# Mutations in a minibinder against ribonuclease 3

The target is ribonuclease 3 from Alphaproteobacteria.

Target sequence: MKDINKIEDSLKYNFKNRQLLESAITHTSILNKKDDYTYERLEFLGDRVLGLSIANLIYKKFLNESEGELARRIAVLVSGKMLAKIAININLQNYIRVSDNFNFSNGQNYSILSDTMEAIIGAIFLDSNYNEVKNVIQLLWKEYILADEMPPKDSKSALQELAMQLKYEMPLYSNYEKEGPDHSPKFTVEVSIKGINKIQGLGQSKKSAEADAANKLLKIIERNSN

Starting binder sequence: HTAEERRAIRGEMIDVMEEQMTELGPRLVRVEEDGDDSPKTLRNVSRKLSLLDRATKVLFEGLRNASDEEVEELRALLKEMRETMAQ

Backbone model:
Amino acid sequence: MKDINKIEDSLKYNFKNRQLLESAITHTSILNKKDDYTYERLEFLGDRVLGLSIANLIYKKFLNESEGELARRIAVLVSGKMLAKIAININLQNYIRVSDNFNFSNGQNYSILSDTMEAIIGAIFLDSNYNEVKNVIQLLWKEYILADEMPPKDSKSALQELAMQLKYEMPLYSNYEKEGPDHSPKFTVEVSIKGINKIQGLGQSKKSAEADAANKLLKIIERNSN
Amino acid sequence: HTAEERRAIRGEMIDVMEEQMTELGPRLVRVEEDGDDSPKTLRNVSRKLSLLDRATKVLFEGLRNASDEEVEELRALLKEMRETMAQ
């Protein structure tokens, strides 16, 4: 657990400035110093590096796909969910430093894993260069880039189609709530089908919250129908 | 534009953006390792990060929507970024 060299082995990258790696794995919940913004700056930088690297890889690999298909692939590959999966694959959860008050194990781990994965990418970029971090990203994302999954359908349309196919009633979206400041709102919404579970969705807009709710319910119905 | 022309334009834009990202790295390292907190240095780094962020967002929208207008906006942003990074 304390042997940080295992992270470097998984990345196939050895840090020259090990303080960058230490900063990348130290979550802001530990910060006691006013001038330590490094984790959040690394995360911001890593997000941008990842987005460009993935766009380049997808654009060059899938020469015959439409722009819409490419965009859908990119959105999946740079998502927080994907970042968390890759973080788990390299056992990052064993090395992330959080405060004792932070309950890392109770199921809300994806955002910390995602943010730390981006911070590590930003740290590699600063410790080296864009070409080096692009090679690390290619290695880590290889399995998911090669996966033959189709880009996701619009989740609201897919849920409605499945409901009609199974002779369920139409999905209903209700209980809209908005929280947070107007410049960074958090919307929640519930989707339900009569006789089926209600599922809550989250988003930065009503539309994205509905899509999230629909996607979650779609997956539950598809699992139970098999 | 034809599908072939749009693909060629987007490929060129990706290459230019990668060149700019490659040049940005050494400038960021000077700020982080040298401890140069001067207002001018911090403003320059912040401006370059902001330009990169906007260019990346416009690039992804241009890939999805294939709008000639969005492609021209990306070109203008990349030209501005290139001029800013040369400083």

Nothing here is measured: all structures and effects on binding are model predictions.

## Trial 1: M17V

From what the model says, M17V in binder helix 1 likely diminishes binding. Neither the methionine nor the shorter, branched valine yields a reliable complex, so contacts cannot explain the difference. The starting design remains the current lead.

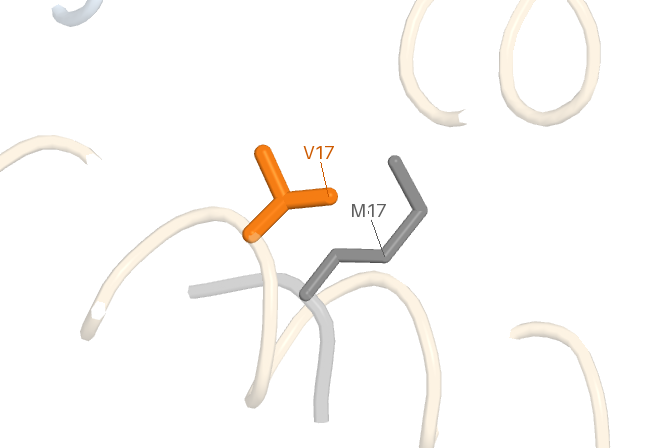
M17V, with the old binder overlaid on the new pose, the old side chain gray and the new one orange; target residues, blue in close-ups, are too distant to be drawn. Dashes in these pictures mark polar contacts in a single prediction; the discussion ignores those that don't recur across predictions.

## Trial 2: G25Q

Put simply, G25Q in helix 1 is predicted to make the binder stick far more tightly. A well-defined complex now emerges, in which glutamine hydrogen-bonds to the target backbone at F125, L126 and S128 and rests against F125 and N129. Its amide probably anchors the binder at this helix end, as glycine cannot. G25Q is carried forward.

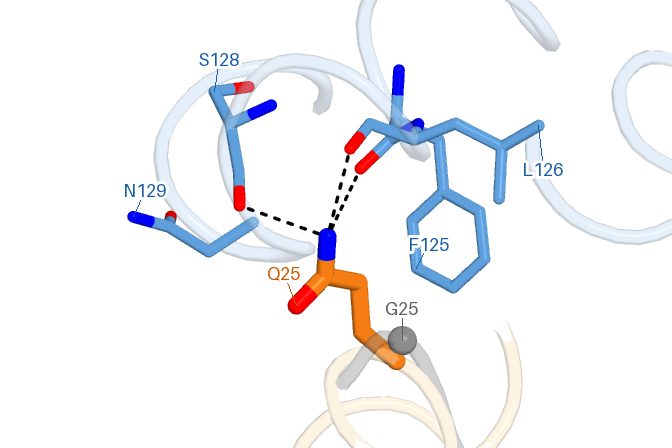
G25Q with target F125, L126, S128 and N129.

## Trial 3: R7N

The predicted affinity of the R7N variant, set against the current lead, comes out behind. From helix 1, arginine hydrogen-bonds to the target backbone at Y59, F62, L63 and E65 and lies against L63. Asparagine keeps no lasting contact, presumably because it is too short, and new packing by binder L49 and L59 does not compensate.

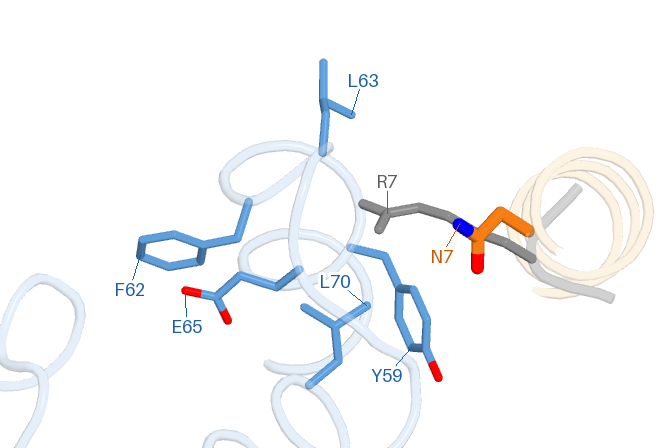
R7N with target Y59, F62, L63, E65 and L70.

## Trial 4: E18H

Modelled binding after E18H, in helix 1, deteriorates sharply. The glutamate packs against target L52, N56 and Y130, hydrogen-bonds to the latter two and forms a salt bridge with K134. With histidine, the binder has no dependable placement. The loss of both the negative charge and the hydrogen-bond geometry is a likely cause.

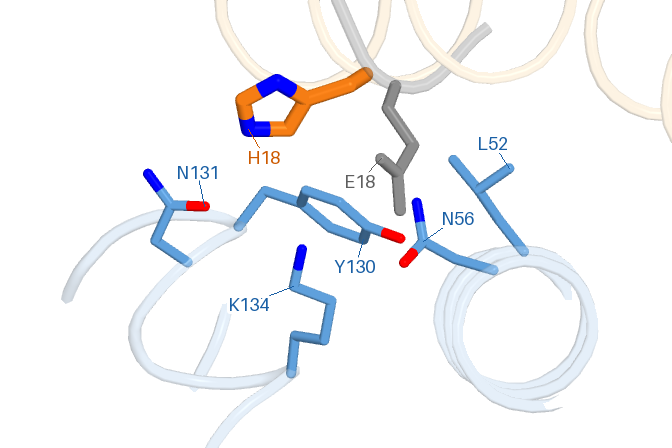
E18H with target L52, N56, Y130, N131 and K134.

## Trial 5: R64D

According to the model, R64D in a binder loop likely weakens binding. Arginine only grazes target A71, whereas aspartate hydrogen-bonds to the backbone of E67 and G68 and sits against E67. The two negative charges may repel enough to offset those bonds. Binder R7 also loses its packing on target L63, and binder F60 trades target A55 for V78.

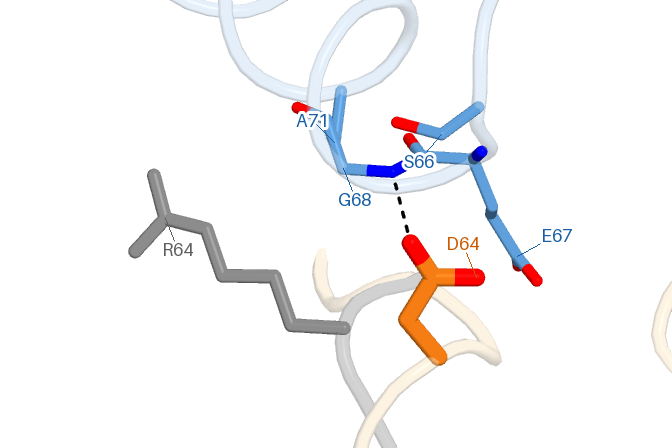
R64D with target S66, E67, G68 and A71.

## Trial 6: R10I

In short, R10I in helix 1 is expected to make the binder hold the target more tightly. Arginine packs against target Y59 and forms a salt bridge with E67; isoleucine keeps only the packing. The salt bridge thus appears dispensable, and a hydrophobic side chain may suit this spot better. R10I joins G25Q in the current lead.

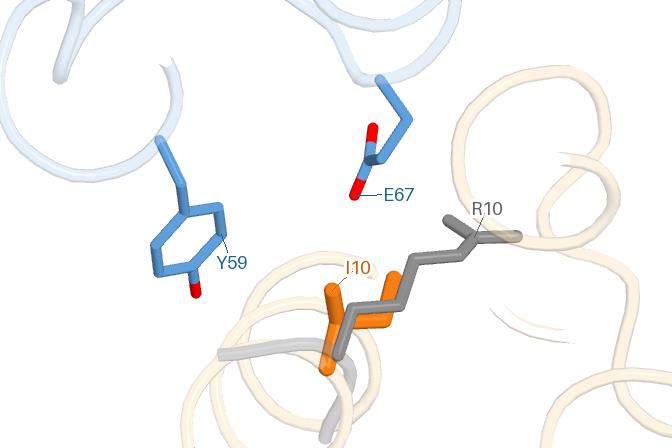
R10I with target Y59 and E67.

## Trial 7: L28W

Set against the current lead, the L28W variant falls behind in computed affinity. Leucine, in helix 1, fits against a hydrophobic patch of target L45, F125 and L126. Tryptophan loses F125, while binder Q25 loses its packing on target N129 and binder F60 its packing on G51. The large ring probably disturbs the fit.

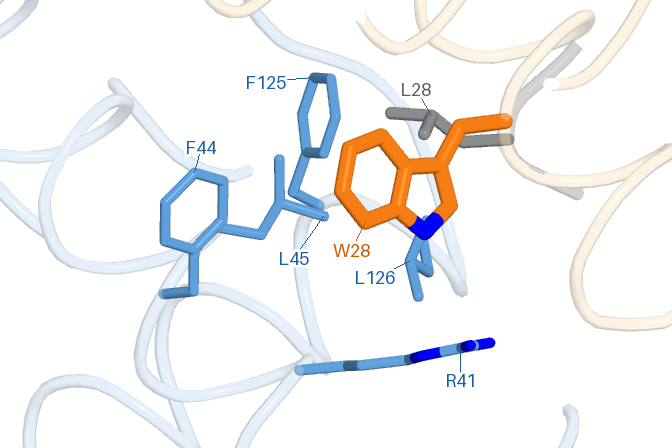
L28W with target R41, F44, L45, F125 and L126.

## Trial 8: Q25Y

Predicted binding after Q25Y deteriorates greatly. The glutamine's hydrogen bonds to the target backbone at F125, L126 and S128 give way to a complex that the model cannot place reliably. A rigid, bulky tyrosine apparently cannot stand in for the amide on helix 1.

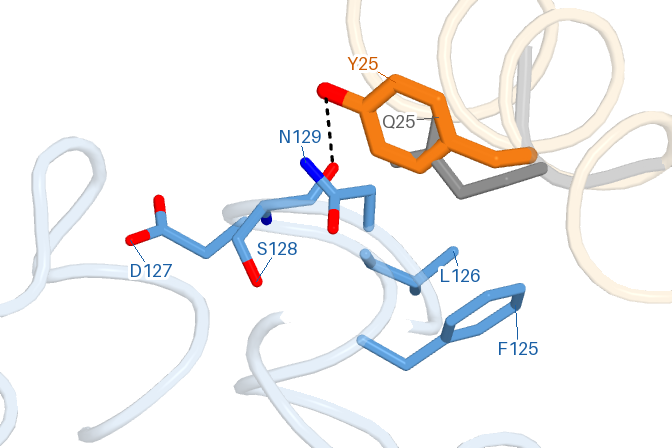
Q25Y with target F125, L126, D127, S128 and N129.

## Trial 9: I14L

From what the model says, I14L in helix 1 likely has little effect on binding. Both isomers pack against target N56 and Y59, and leucine also reaches A55. The site seems to accept either aliphatic shape, and the current lead keeps I14.

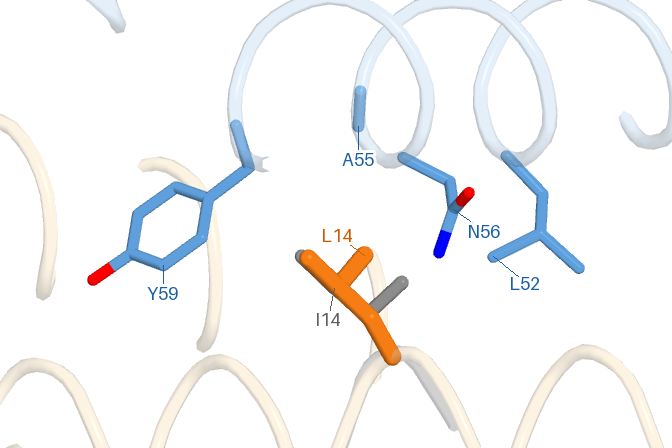
I14L with target L52, A55, N56 and Y59.

## Trial 10: F60N

Put simply, F60N in helix 2 is predicted to leave the binder sticking much as before. Phenylalanine lies against target G51, A55 and I74, and asparagine retains G51 and I74. Binder T56 gains contact with target G51, while binder R64 approaches the like-charged target R72. The aromatic ring appears inessential, but the mutation is not adopted.

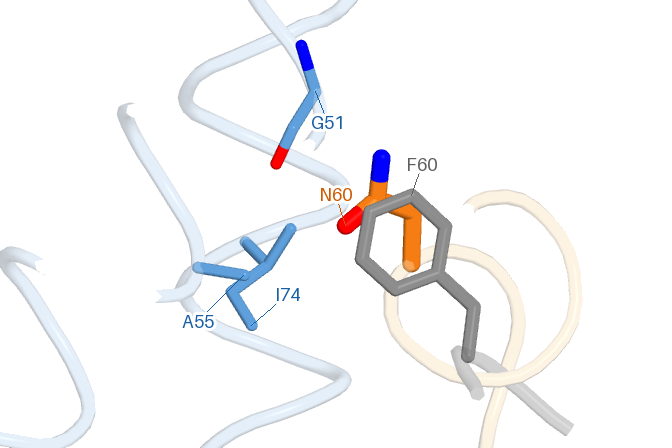
F60N with target G51, A55 and I74.

## Trial 11: T22I

The modelled affinity of the T22I variant comes out about even with the current lead. Threonine in helix 1 only brushes target Y130; isoleucine packs against it, and binder L63 gains contact with target Y59. This extra packing seems to add little, so T22 stays.

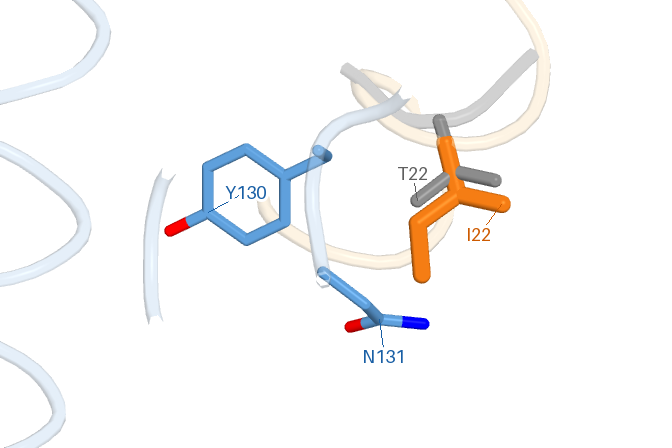
T22I with target Y130 and N131.

## Trial 12: T22Y

Computed binding after T22Y deteriorates. Tyrosine extends the threonine's slight contact into packing against target Y130 and N131. Binder I10 gains target E67, but binder F60 loses A55. Since isoleucine is tolerated here, the larger ring may shift the binder unfavorably.

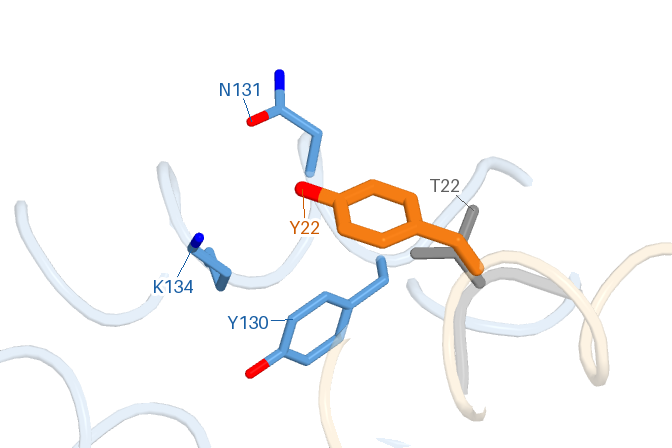
T22Y with target Y130, N131 and K134.

## Trial 13: R64W

The model indicates that R64W likely diminishes binding. The loop arginine scarcely meets target G68 and A71, whereas tryptophan packs against both, and binder I10 gains contact with target E67. These contacts do not explain the decline. Both replacements at position 64 remove a positive charge near target E67, which may matter.

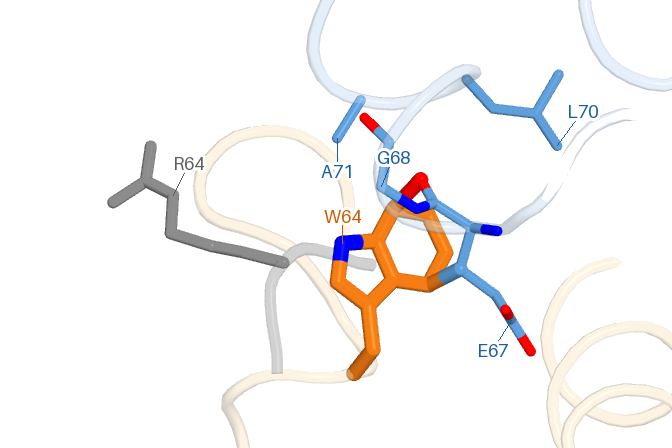
R64W, with the old binder overlaid on the new pose, beside target E67, G68, L70 and A71.

## Trial 14: A66G

In short, A66G in a binder loop is expected to leave the grip on the target about the same. Alanine touches target E67, and glycine makes no persistent contact, suggesting that the methyl group contributes little. The current lead is unchanged.

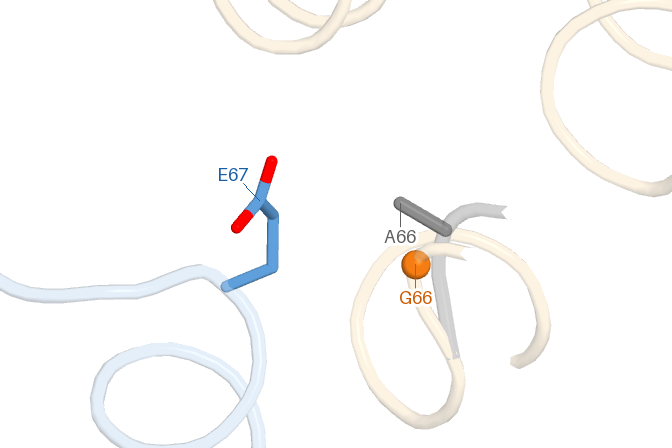
A66G with target E67.

## Trial 15: Q25G

The predicted affinity of the Q25G reversion, set against the current lead, comes out behind. Glycine loses the hydrogen bonds to the target backbone and only skims F125, and binder L28 also loses its packing on target F125. This supports an anchoring role for glutamine even with I10 present.

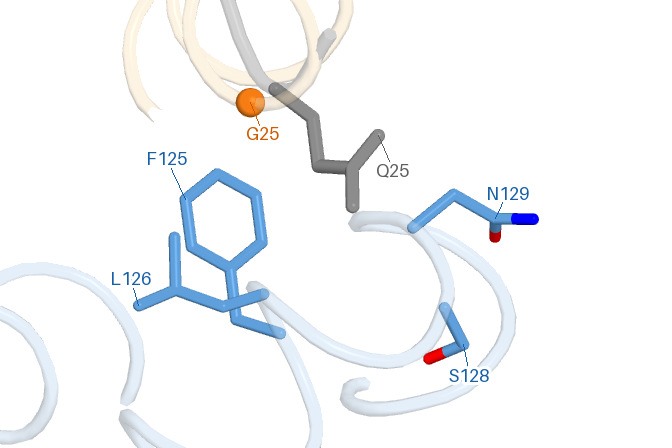
Q25G with target F125, L126, S128 and N129.

## Trial 16: I10Y

Modelled binding after I10Y improves. Isoleucine packs against target Y59, whereas tyrosine reaches from helix 1 to E67 and L70. Binder R64 gains a backbone hydrogen bond to target E67, and binder L59 replaces F60 against target A55. Both substitutes for the original arginine offer uncharged packing surface, which the larger ring may use more fully. I10Y is carried forward.

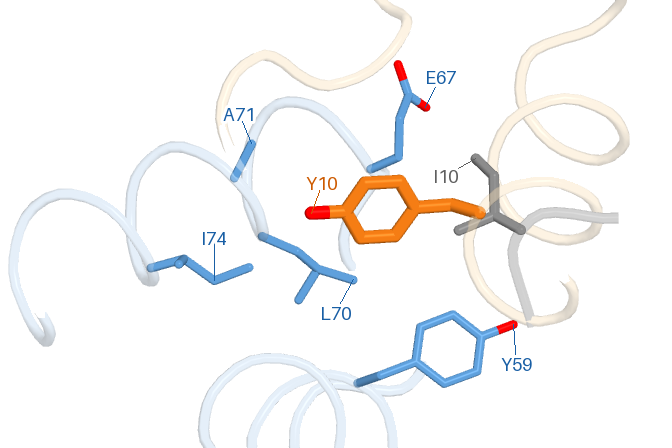
I10Y with target Y59, E67, L70, A71 and I74.

## Trial 17: G62I

From what the model says, G62I in a binder loop likely weakens binding severely. Glycine lightly touches target E67 and A71, while isoleucine holds no stable contact. Binder Y10, L59 and R64 lose their respective contacts with target L70, A55 and the hydrogen-bonded E67. Gains elsewhere, including a salt bridge from binder R6 to target E67, do not compensate. The loop may need a backbone shape that glycine adopts easily and a branched residue resists.

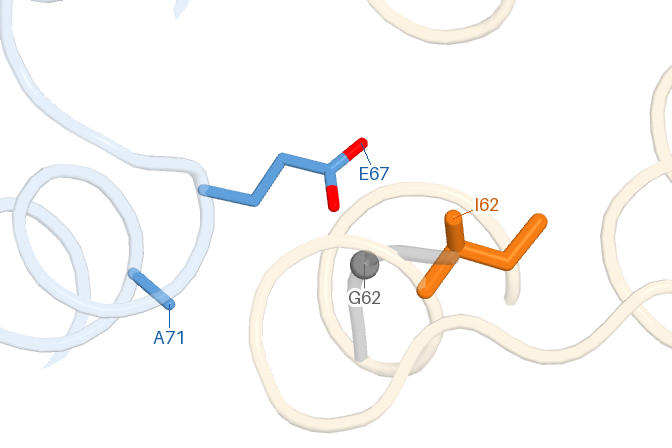
G62I with target E67 and A71.

## Final design

The best design is that of trial 16, carrying G25Q and R10Y. It has a confidently modelled interface and is predicted to bind far better than the starting design.

Final binder sequence: HTAEERRAIYGEMIDVMEEQMTELQPRLVRVEEDGDDSPKTLRNVSRKLSLLDRATKVLFEGLRNASDEEVEELRALLKEMRETMAQ

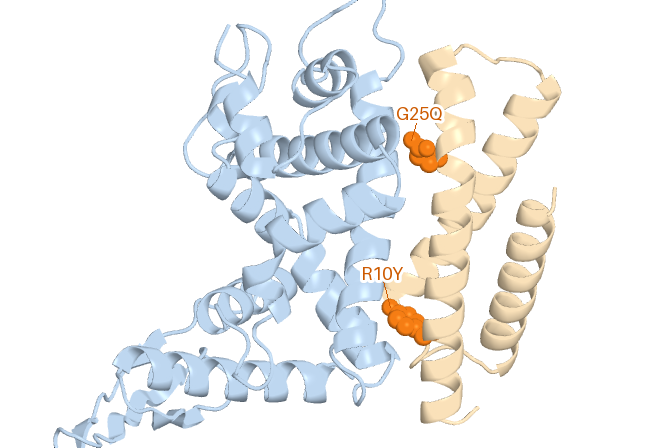
The whole final complex, with the target pale blue, the binder pale orange and side chains that differ from the start as orange spheres.

## What the predictions favor

Binder helix 1 carries most of the interface, and the predictions favor three polar anchors along it. R7 needs a long hydrogen-bond donor to reach the target backbone around Y59 to E65. E18 supplies a carboxylate for target N56, Y130 and K134, and Q25 an amide for the backbone at F125, L126 and S128.

Around these anchors, uncharged packing is favored: tyrosine at binder position 10, isoleucine or leucine at 14, and leucine at 28 against target L45, F125 and L126. Binder M17 and M21 both cover target L52, and binder E32 and D53 pair with target R41 and R48, although the trials do not establish what these contacts contribute. Binder positions 60 and 66 tolerate the smaller residues tried.

The predictions argue against replacing the anchors, placing large aromatics at binder positions 22, 25, 28 or 64, putting aspartate at 64 beside target E67, or exchanging loop G62 for a branched residue. Added contact alone does not reliably improve predicted binding.